# Binding the flavin prenyltransferase UbiX

This site on the flavin prenyltransferase UbiX poses a mixed chemical problem. Aromatic rings and a proline offer nonpolar surface, charged side chains lie beside them, and a strand edge exposes backbone groups. A binder must cover the first without leaving the others short of partners. Every structure and binding effect described here is computed, not measured.

Target sequence: MNRRLVVGISGASGILYGVRLLEVLRDVPGWESHLVISRAAVRTLALELPEWPLEDVQGLADFVHDVEDLSAPLASGTFRTHGMAVVPCSMKTLSAVAQGYGGNLLTRAADVALKERRRLVLVPRESPLHLGHLKNMLSVTEMGAILVPPVVSFYLRPQSVLEVVDHTVGKVLELFGLEHALFRHWG

Starting binder, a 65-residue miniprotein: SEKEFKEFLEKEVEKILERVAKRNPEKVNKESKEKLYEFLEDFFKKNKGSIFFSFKGEKFYVERN

Co-folded model of the target and the binder:
């Protein structure tokens, strides 16, 4: 039986983190990805990665769901998943999760993950931060979400942007028991 | 009935996989068939209605009346 990971991509800088997570998951036996990409993230994709057409990013996932389709299976707790990663997680998405406001499929799927006690991992990207951002981060953490800010670990001496990205993607994968997936991609 | 449900699922999965195979035959295998069947089964065992989704790079609409 395949394990389902919901992957949300929201409108914060760092779309490459989401794309890279999908690339790694594509080749993991026994796992399938369910992509929801926000409208803001589509715009950020075009700005940050113009060499990546939206259809190519969507093609990395096993399934893609429309962010506006609240009738999709992801909107219901009875559709079983092994959790959700939001990569990157915008401050708008963070605040919606903190308040339990599922106004679109991406935020609704995150809300479902929390209420069903499934793992929810958020990769928040914003700098600088103000008090409202920090309060929302505290709130989702108290609700059981795990924050993985994309902090660069310079002591690992990265030699490329992709190595920096893979360190954060590796942390996300570890939280789902998938740390070995990166080794398959590098040999 | 449960028999009618299984026949519905088998019919819809077959139609989807045939369309995927026409464009990307390498994306149709035992694993992709199982993913699709379980996805539709999990949704439609509690719902009559319709679903839109993309699978293997193509868009689909499936309805259970």
């Amino acid at each position: 039986m395949n394990r389902r990971l919901v992957v949300g991509i929201s409108g914060a800088s760092g779309i490459l983190y989401g794309v890279r997570l999908l690339e790694v998951l594509r080749d993991v036996p026994g796992w399938e990805s369910h992509l929801v990409i926000s409208r803001a993230a589509v715009r950020t994709l075009a700005l940050e990665l113009p060499e990546w057409p939206l259809e190519d990013v969507q093609g990395l996932a096993d399934f893609v769901h429309d962010v506006e389709d609240l009738s999709a299976p992801l909107a219901s707790g009875t559709f079983r998943t092994h959790g959700m990663a939001v990569v990157p997680c915008s401050m708008k998405t963070l605040s919606a999760v903190a308040q339990g406001y599922g106004g679109n499929l991406l935020t609704r799927a995150a809300d479902v993950a929390l209420k069903e006690r499934r793992r929810l991992v958020l990769v928040p990207r914003e700098s600088p931060l103000h008090l409202g951002h920090l309060k929302n981060m505290l709130s989702v953490t108290e609700m059981g979400a795990i924050l993985v800010p994309p902090v660069v670990s310079f002591y690992l001496r990265p030699q490329s942007v992709l190595e920096v990205v893979d360190h954060t993607v590796g942390k996300v994968l570890e939280l789902f028991g998938l740390e070995h997936a990166l080794f398959r991609h590098w040999g | 009935s449960e028999k009618e449900f299984k026949e519905f699922l088998e019919k819809e999965v077959e139609k989807i996989l045939e369309r995927v195979a026409k464009r990307n035959p390498e994306k149709v295998n035992k694993e992709s068939k199982e993913k699709l069947y379980e996805f539709l089964e999990d949704f439609f065992k509690k719902n009559k209605g319709s679903i839109f989704f993309s699978f293997k790079g193509e868009k689909f609409y499936v309805e259970r009346n």

The binder meets the target with its second helix and first strand. On the helix, Phe39 lies against the target's His34, Phe63, His65, Pro73 and Phe79, while Lys35 and Asp42 form salt bridges to the target's Asp62 and Arg4, respectively. The strand pairs with the target's backbone at Val64.

Each step mutates the binder and compares the result with the reference, the best design so far.

## The helix and its polar contacts

Step 1 is Asp42His, and this binder is predicted to bind less avidly than the reference. Asp42 pairs with the target's Arg4 and rests against its Phe79, whereas the histidine variant cannot be placed reliably on the target. Histidine is bulkier and mostly neutral, so losing the salt bridge is a plausible cause.

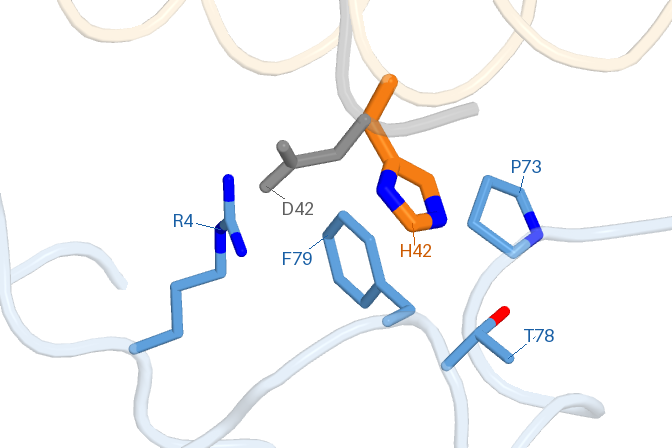
Asp42His near the target's Arg4, Pro73, Thr78 and Phe79, with the old side chain gray, the new one orange and target residues blue. Only one of the repeated predictions is pictured each time, with dashes for its possible hydrogen bonds; some don't hold up in repeat predictions, and the text doesn't count them.

In step 2, the Lys46Gln form grips the target far more tightly in the model and becomes the reference. Both side chains only graze the target's Thr78, although the binder's Glu31 gains a hydrogen bond to the backbone of the target's Gly30. Local contacts explain little. Removing a positive charge may help, since the neighboring helical turn faces target arginines.

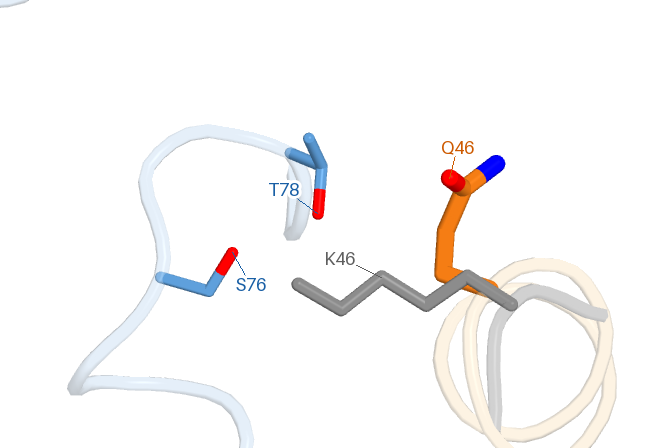
Lys46Gln beside the target's Ser76 and Thr78.

Step 3 combines Glu31Asp + Glu38Asp + Phe39Tyr + Phe55Ala, and predicted affinity is much lower. No dependable complex emerges. The mutations shorten two hydrogen-bonding acids, add a hydroxyl to the closely surrounded Phe39, and remove a ring that lay on the target's Phe63. Any of these could contribute.

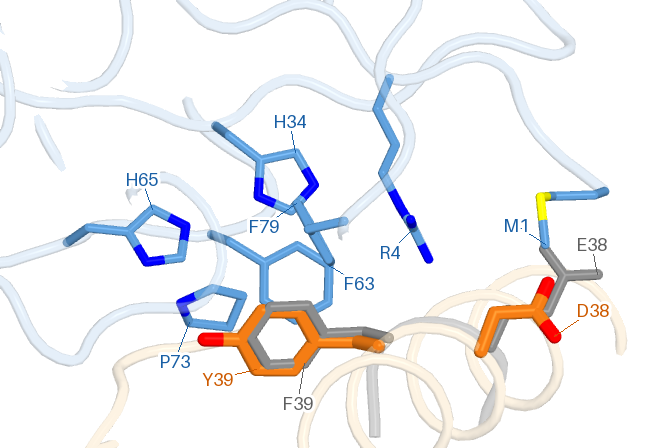
Phe39Tyr and Glu38Asp with the target's Met1, Arg4, His34, Phe63, His65, Pro73 and Phe79.

Step 4, Glu38Gln, looks like an even trade in silico, so the reference stays. Glu38 lies against the target's Met1 and hydrogen-bonds to the backbone of its Asn2, while its own backbone bonds to the target's Arg4. Glutamine only brushes Met1 and Arg4. Apparently neither the charge nor those bonds are essential.

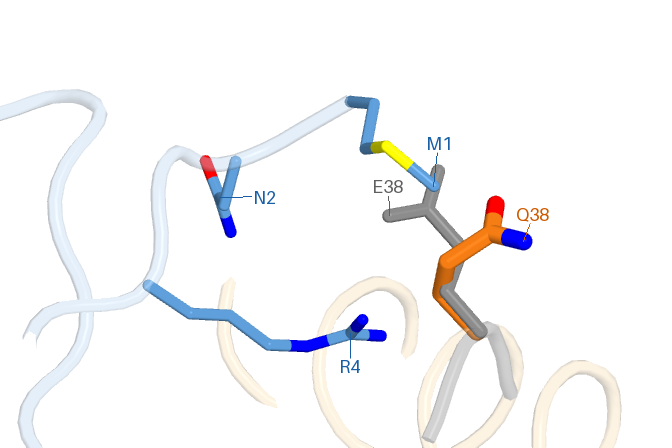
Glu38Gln beside the target's Met1, Asn2 and Arg4.

With Gln46Glu, step 5, the binder is expected to bind about as avidly as the reference, and glutamine is retained. Contact with the target's Thr78 remains marginal. The binder's Asp42 gains packing against the target's Arg4, and its Glu31 loses the bond to the target's Gly30. Since amide and acid serve equally well, step 2 probably owes more to removing lysine than to that bond.

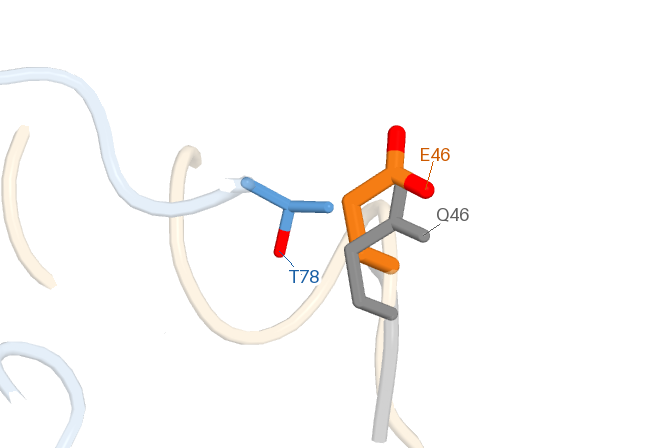
Gln46Glu beside the target's Thr78.

## The aromatic patch and its rim

In step 6, the Phe39Gln form is modelled to grip much less tightly. Phenylalanine contacts five target residues with ring-shaped side chains, but with glutamine the binder finds no convincing position. A flexible polar amide is presumably a poor substitute for a flat nonpolar face, and burying it would cost its hydrogen bonds to water.

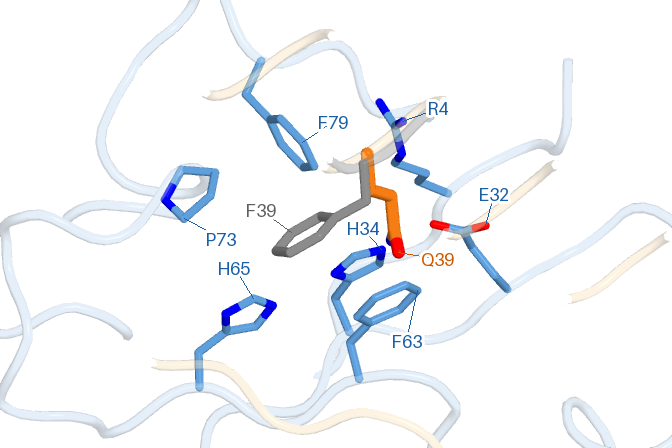
Phe39Gln overlaid on the reference pose, among the target's His34, Phe63, His65, Pro73 and Phe79.

Step 7 brings Glu31Thr + Lys35His + Asp42Tyr + Phe53Trp, and computed affinity falls sharply, leaving no trustworthy pose. In the reference, Lys35 bridges to the target's Asp62 and bonds to the backbone of its Trp31, while Asp42 pairs with its Arg4 and Arg80. The variant removes both charges, shortens residue 31 and enlarges a ring beside the target's Phe63. These effects cannot be separated.

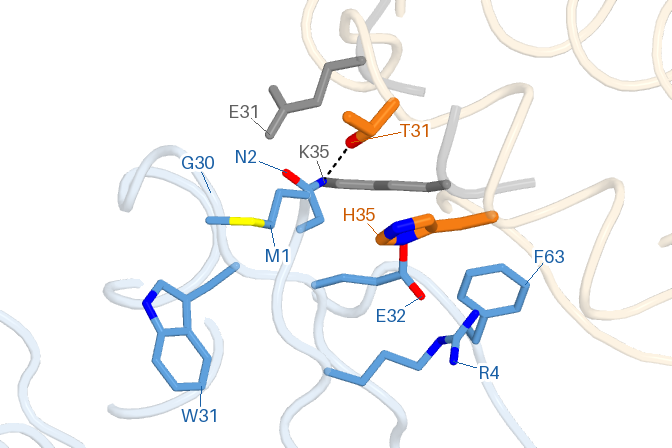
Lys35His and Glu31Thr near the target's Asn2, Gly30, Trp31, Glu32 and Phe63.

Step 8, Phe43Met, comes out as a downgrade in silico. Methionine keeps the contact with the target's Pro73 and adds its Phe79, while the binder's Gln46 and Lys56 also gain contacts. However, the binder's Ile51 leaves Pro73 and its Lys35 leaves the target's Phe63. A rigid ring may fit against proline and support its neighbors better than a flexible chain does.

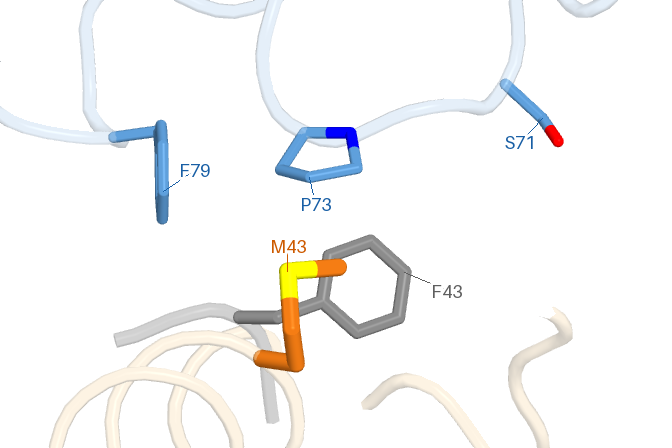
Phe43Met with the target's Ser71, Pro73 and Phe79.

With Glu38Trp, step 9, the binder should bind far less avidly, according to the model. The indole lies against the target's Asn2, Arg4 and Glu32, replacing glutamate's hydrogen bonds and its contact with Met1. Elsewhere, losses include Lys35's packing on the target's Phe63 and Lys56's backbone bond to the target's Asp62. Because glutamine is tolerated here, bulk is a likelier problem than lost charge.

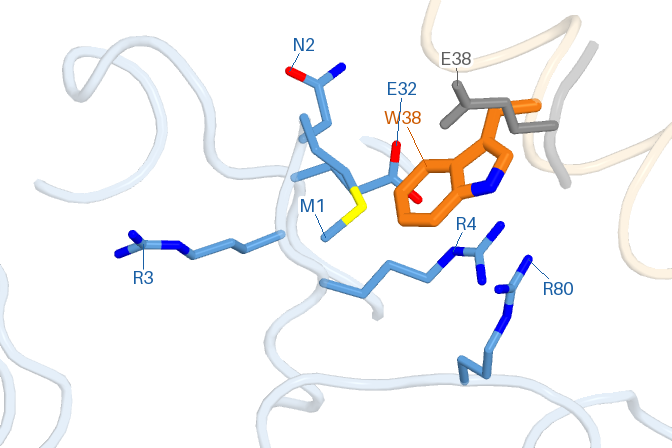
Glu38Trp near the target's Met1, Asn2, Arg4, Glu32 and Arg80.

## The strand and the positions behind it

In step 10, the Phe55Leu form has a much weaker predicted grip. Leucine still touches the target's Phe63, but the adjacent binder residue, Lys56, loses both its backbone bond and its salt bridge to the target's Asp62. Glu31's hydrogen bond also goes. The larger, flatter ring may be what seats this end of the strand.

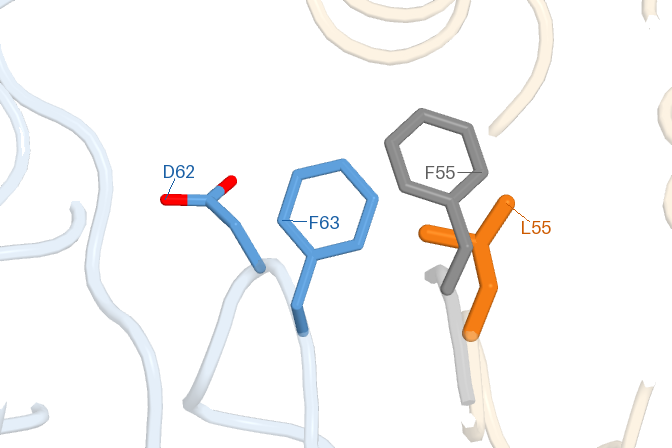
Phe55Leu beside the target's Asp62 and Phe63.

Step 11 is Phe52Lys, whose affinity is computed to be far lower. Phe52 barely reaches the target's Asp69, yet the lysine variant has no well-defined placement. One might expect lysine to welcome a nearby acid, and the contacts do not explain the result.

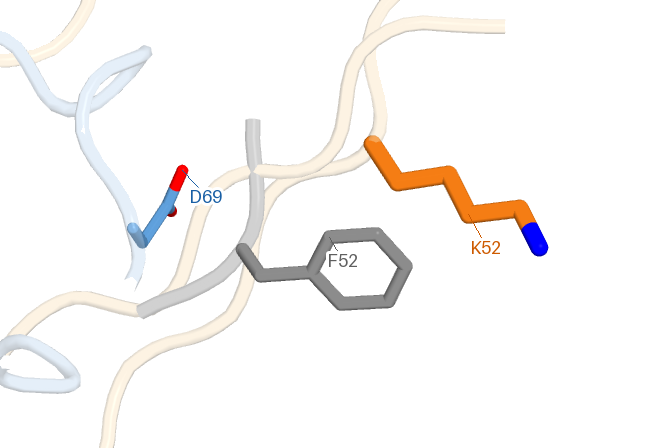
Phe52Lys overlaid on the reference pose, near the target's Asp69.

Step 12, Ser54Gln, registers as an upgrade in silico and becomes the reference. Both residues pack against the target's Val64 and pair with it backbone to backbone. The longer side chain may cover valine better, though no new contact confirms this. The binder's Glu31 loses its bond to the target's Gly30, again suggesting that this bond is dispensable.

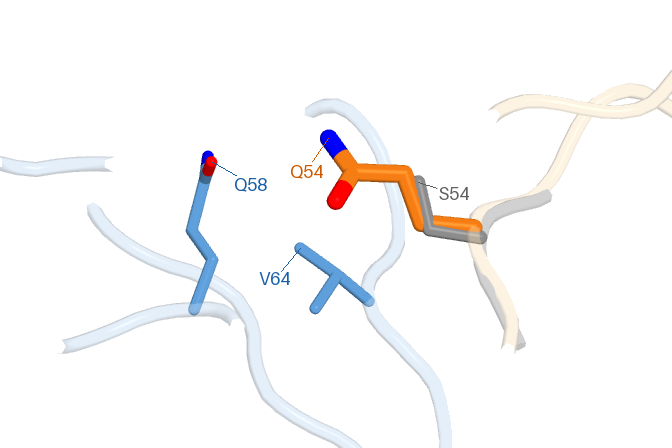
Ser54Gln with the target's Gln58 and Val64.

Step 13 combines Lys11Glu + Asn29Thr + Ser32Ala + Phe52Asn. This binder is predicted to bind more avidly, and all four mutations are carried forward. The first three positions make no steady target contact, and Asn52 only skims the target's Asp69, as phenylalanine did. The binder's Lys56 even loses its salt bridge to the target's Asp62. A steadier fold or more negative net charge might help, but no single mutation can take credit. Position 52 evidently need not be aromatic in this combination.

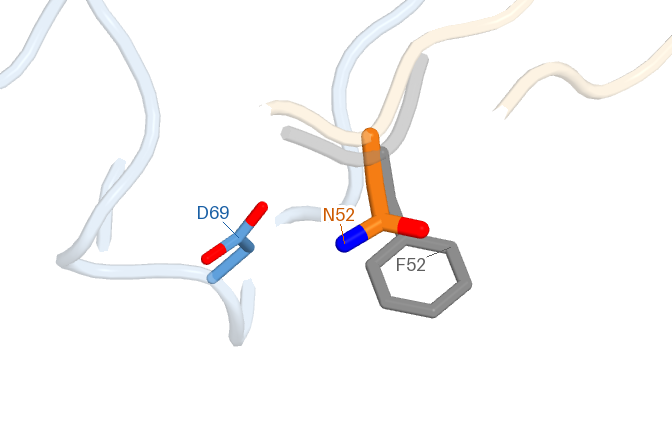
Phe52Asn near the target's Asp69.

## Around the target's Phe63 and away from the site

In step 14, the Phe53Leu form grips less tightly in the model. Leucine still meets the target's Phe63, and the binder's Glu31 and Lys56 regain hydrogen bonds. Along the helix, however, Glu38, Asp42 and Gln46 lose packing against the target's Met1, Arg4 and Thr78, respectively. Reducing the ring to a branched chain may shift how the whole binder sits.

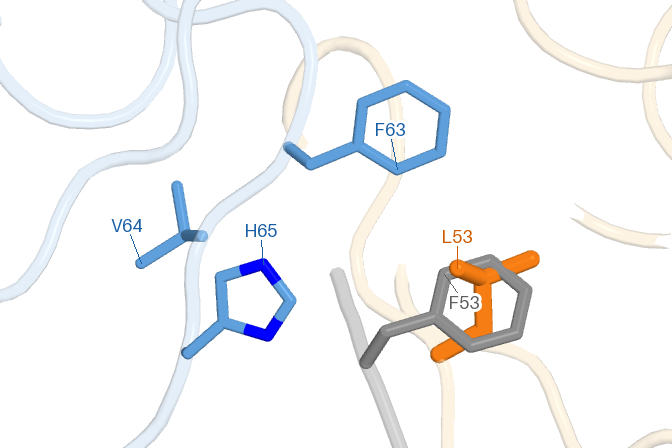
Phe53Leu beside the target's Phe63, Val64 and His65.

For step 15, Glu31Asp + Glu38Leu + Phe39His + Phe53Val, expected affinity is much lower, and the model settles on no credible complex. Glu31 has no steady contact to lose, but a nonpolar side chain replaces Glu38 by the target's Met1, and two phenylalanines on its Phe63 become smaller. Steps 6 and 14 make those two rings reasonable suspects, without isolating either.

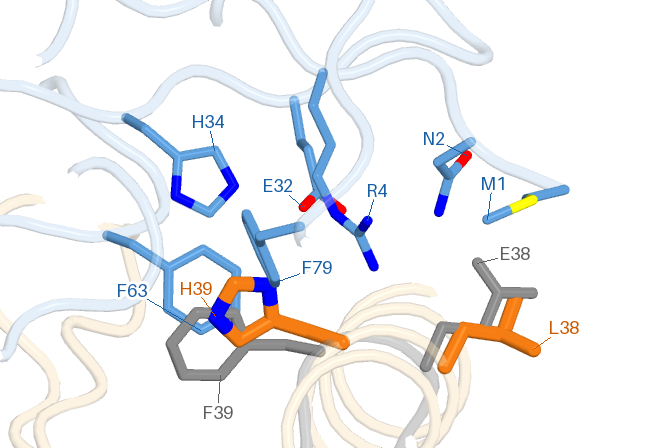
Phe39His and Glu38Leu overlaid on the reference pose, near the target's Met1, Arg4, His34, Phe63 and Phe79.

Step 16, Ser1Gly, makes little difference in silico and is not kept. Neither residue makes steady contact with the target, as one might expect at a chain end. The binder's Gln46 loses packing against the target's Thr78 without apparent cost.

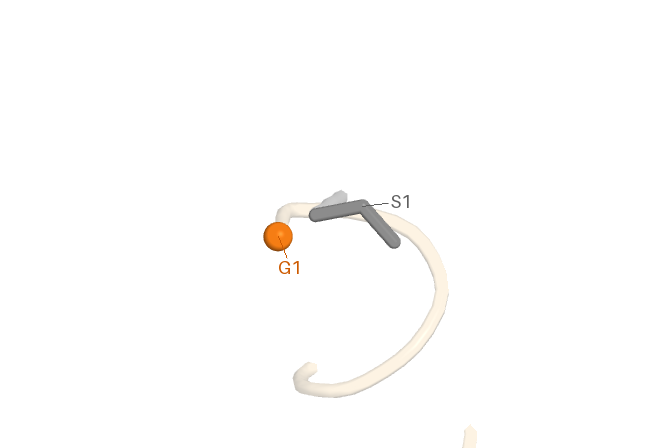
Ser1Gly, with no target residue close enough to draw.

With Leu36Ala, step 17, the binder is predicted to bind about as avidly as the reference, which stays unchanged. Leucine and alanine both make only glancing contact with the target's Phe63. Being near that ring does not seem enough to make a side chain important.

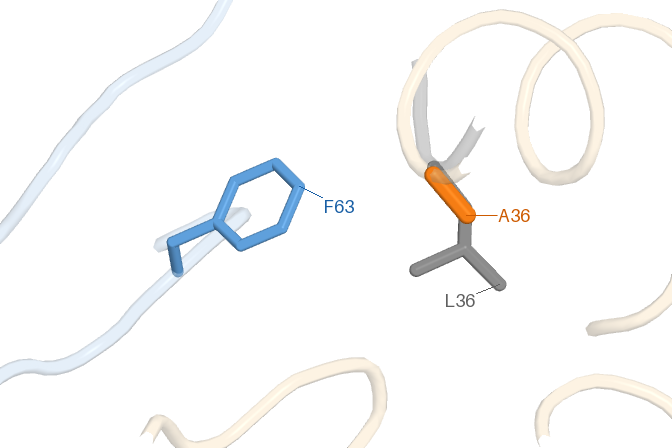
Leu36Ala near the target's Phe63.

## The best design and what the site favors

The best design is that of step 13, carrying Lys11Glu + Asn29Thr + Ser32Ala + Lys46Gln + Phe52Asn + Ser54Gln. Its interface is modelled with confidence, and its predicted binding is far better than that of the starting binder.

Its sequence: SEKEFKEFLEEEVEKILERVAKRNPEKVTKEAKEKLYEFLEDFFKQNKGSINFQFKGEKFYVERN

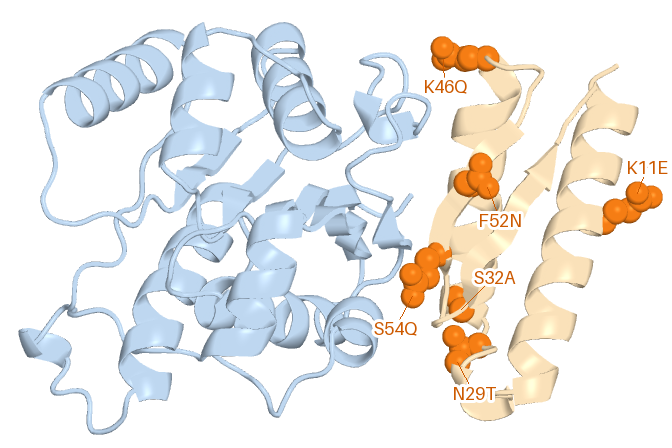
The final complex, with the target pale blue, the binder pale orange and side chains that differ from the start as orange spheres.

The predictions favor an aromatic center. Binder Phe39 spans the target's ring-rich patch, Phe53 and Phe55 meet its Phe63, and Phe43 joins Ile51 on its Pro73. Each tested replacement of these phenylalanines lowers predicted binding, even when leucine or methionine keeps the contact.

Around that center, they favor aspartate at binder position 42, facing the target's Arg4, and glutamine at 54, where the backbone pairs with the target's Val64. Binder Lys35 keeps its salt bridge to the target's Asp62, though it is never tested alone. Positions 38 and 46 accept either glutamate or glutamine, while 1 and 36 tolerate smaller residues.

The computed results argue against tryptophan at binder position 38, lysine at 46 or 52, and removing the acid at 42. Above all, they favor keeping the four phenylalanines in place and making adjustments at the edge of the interface.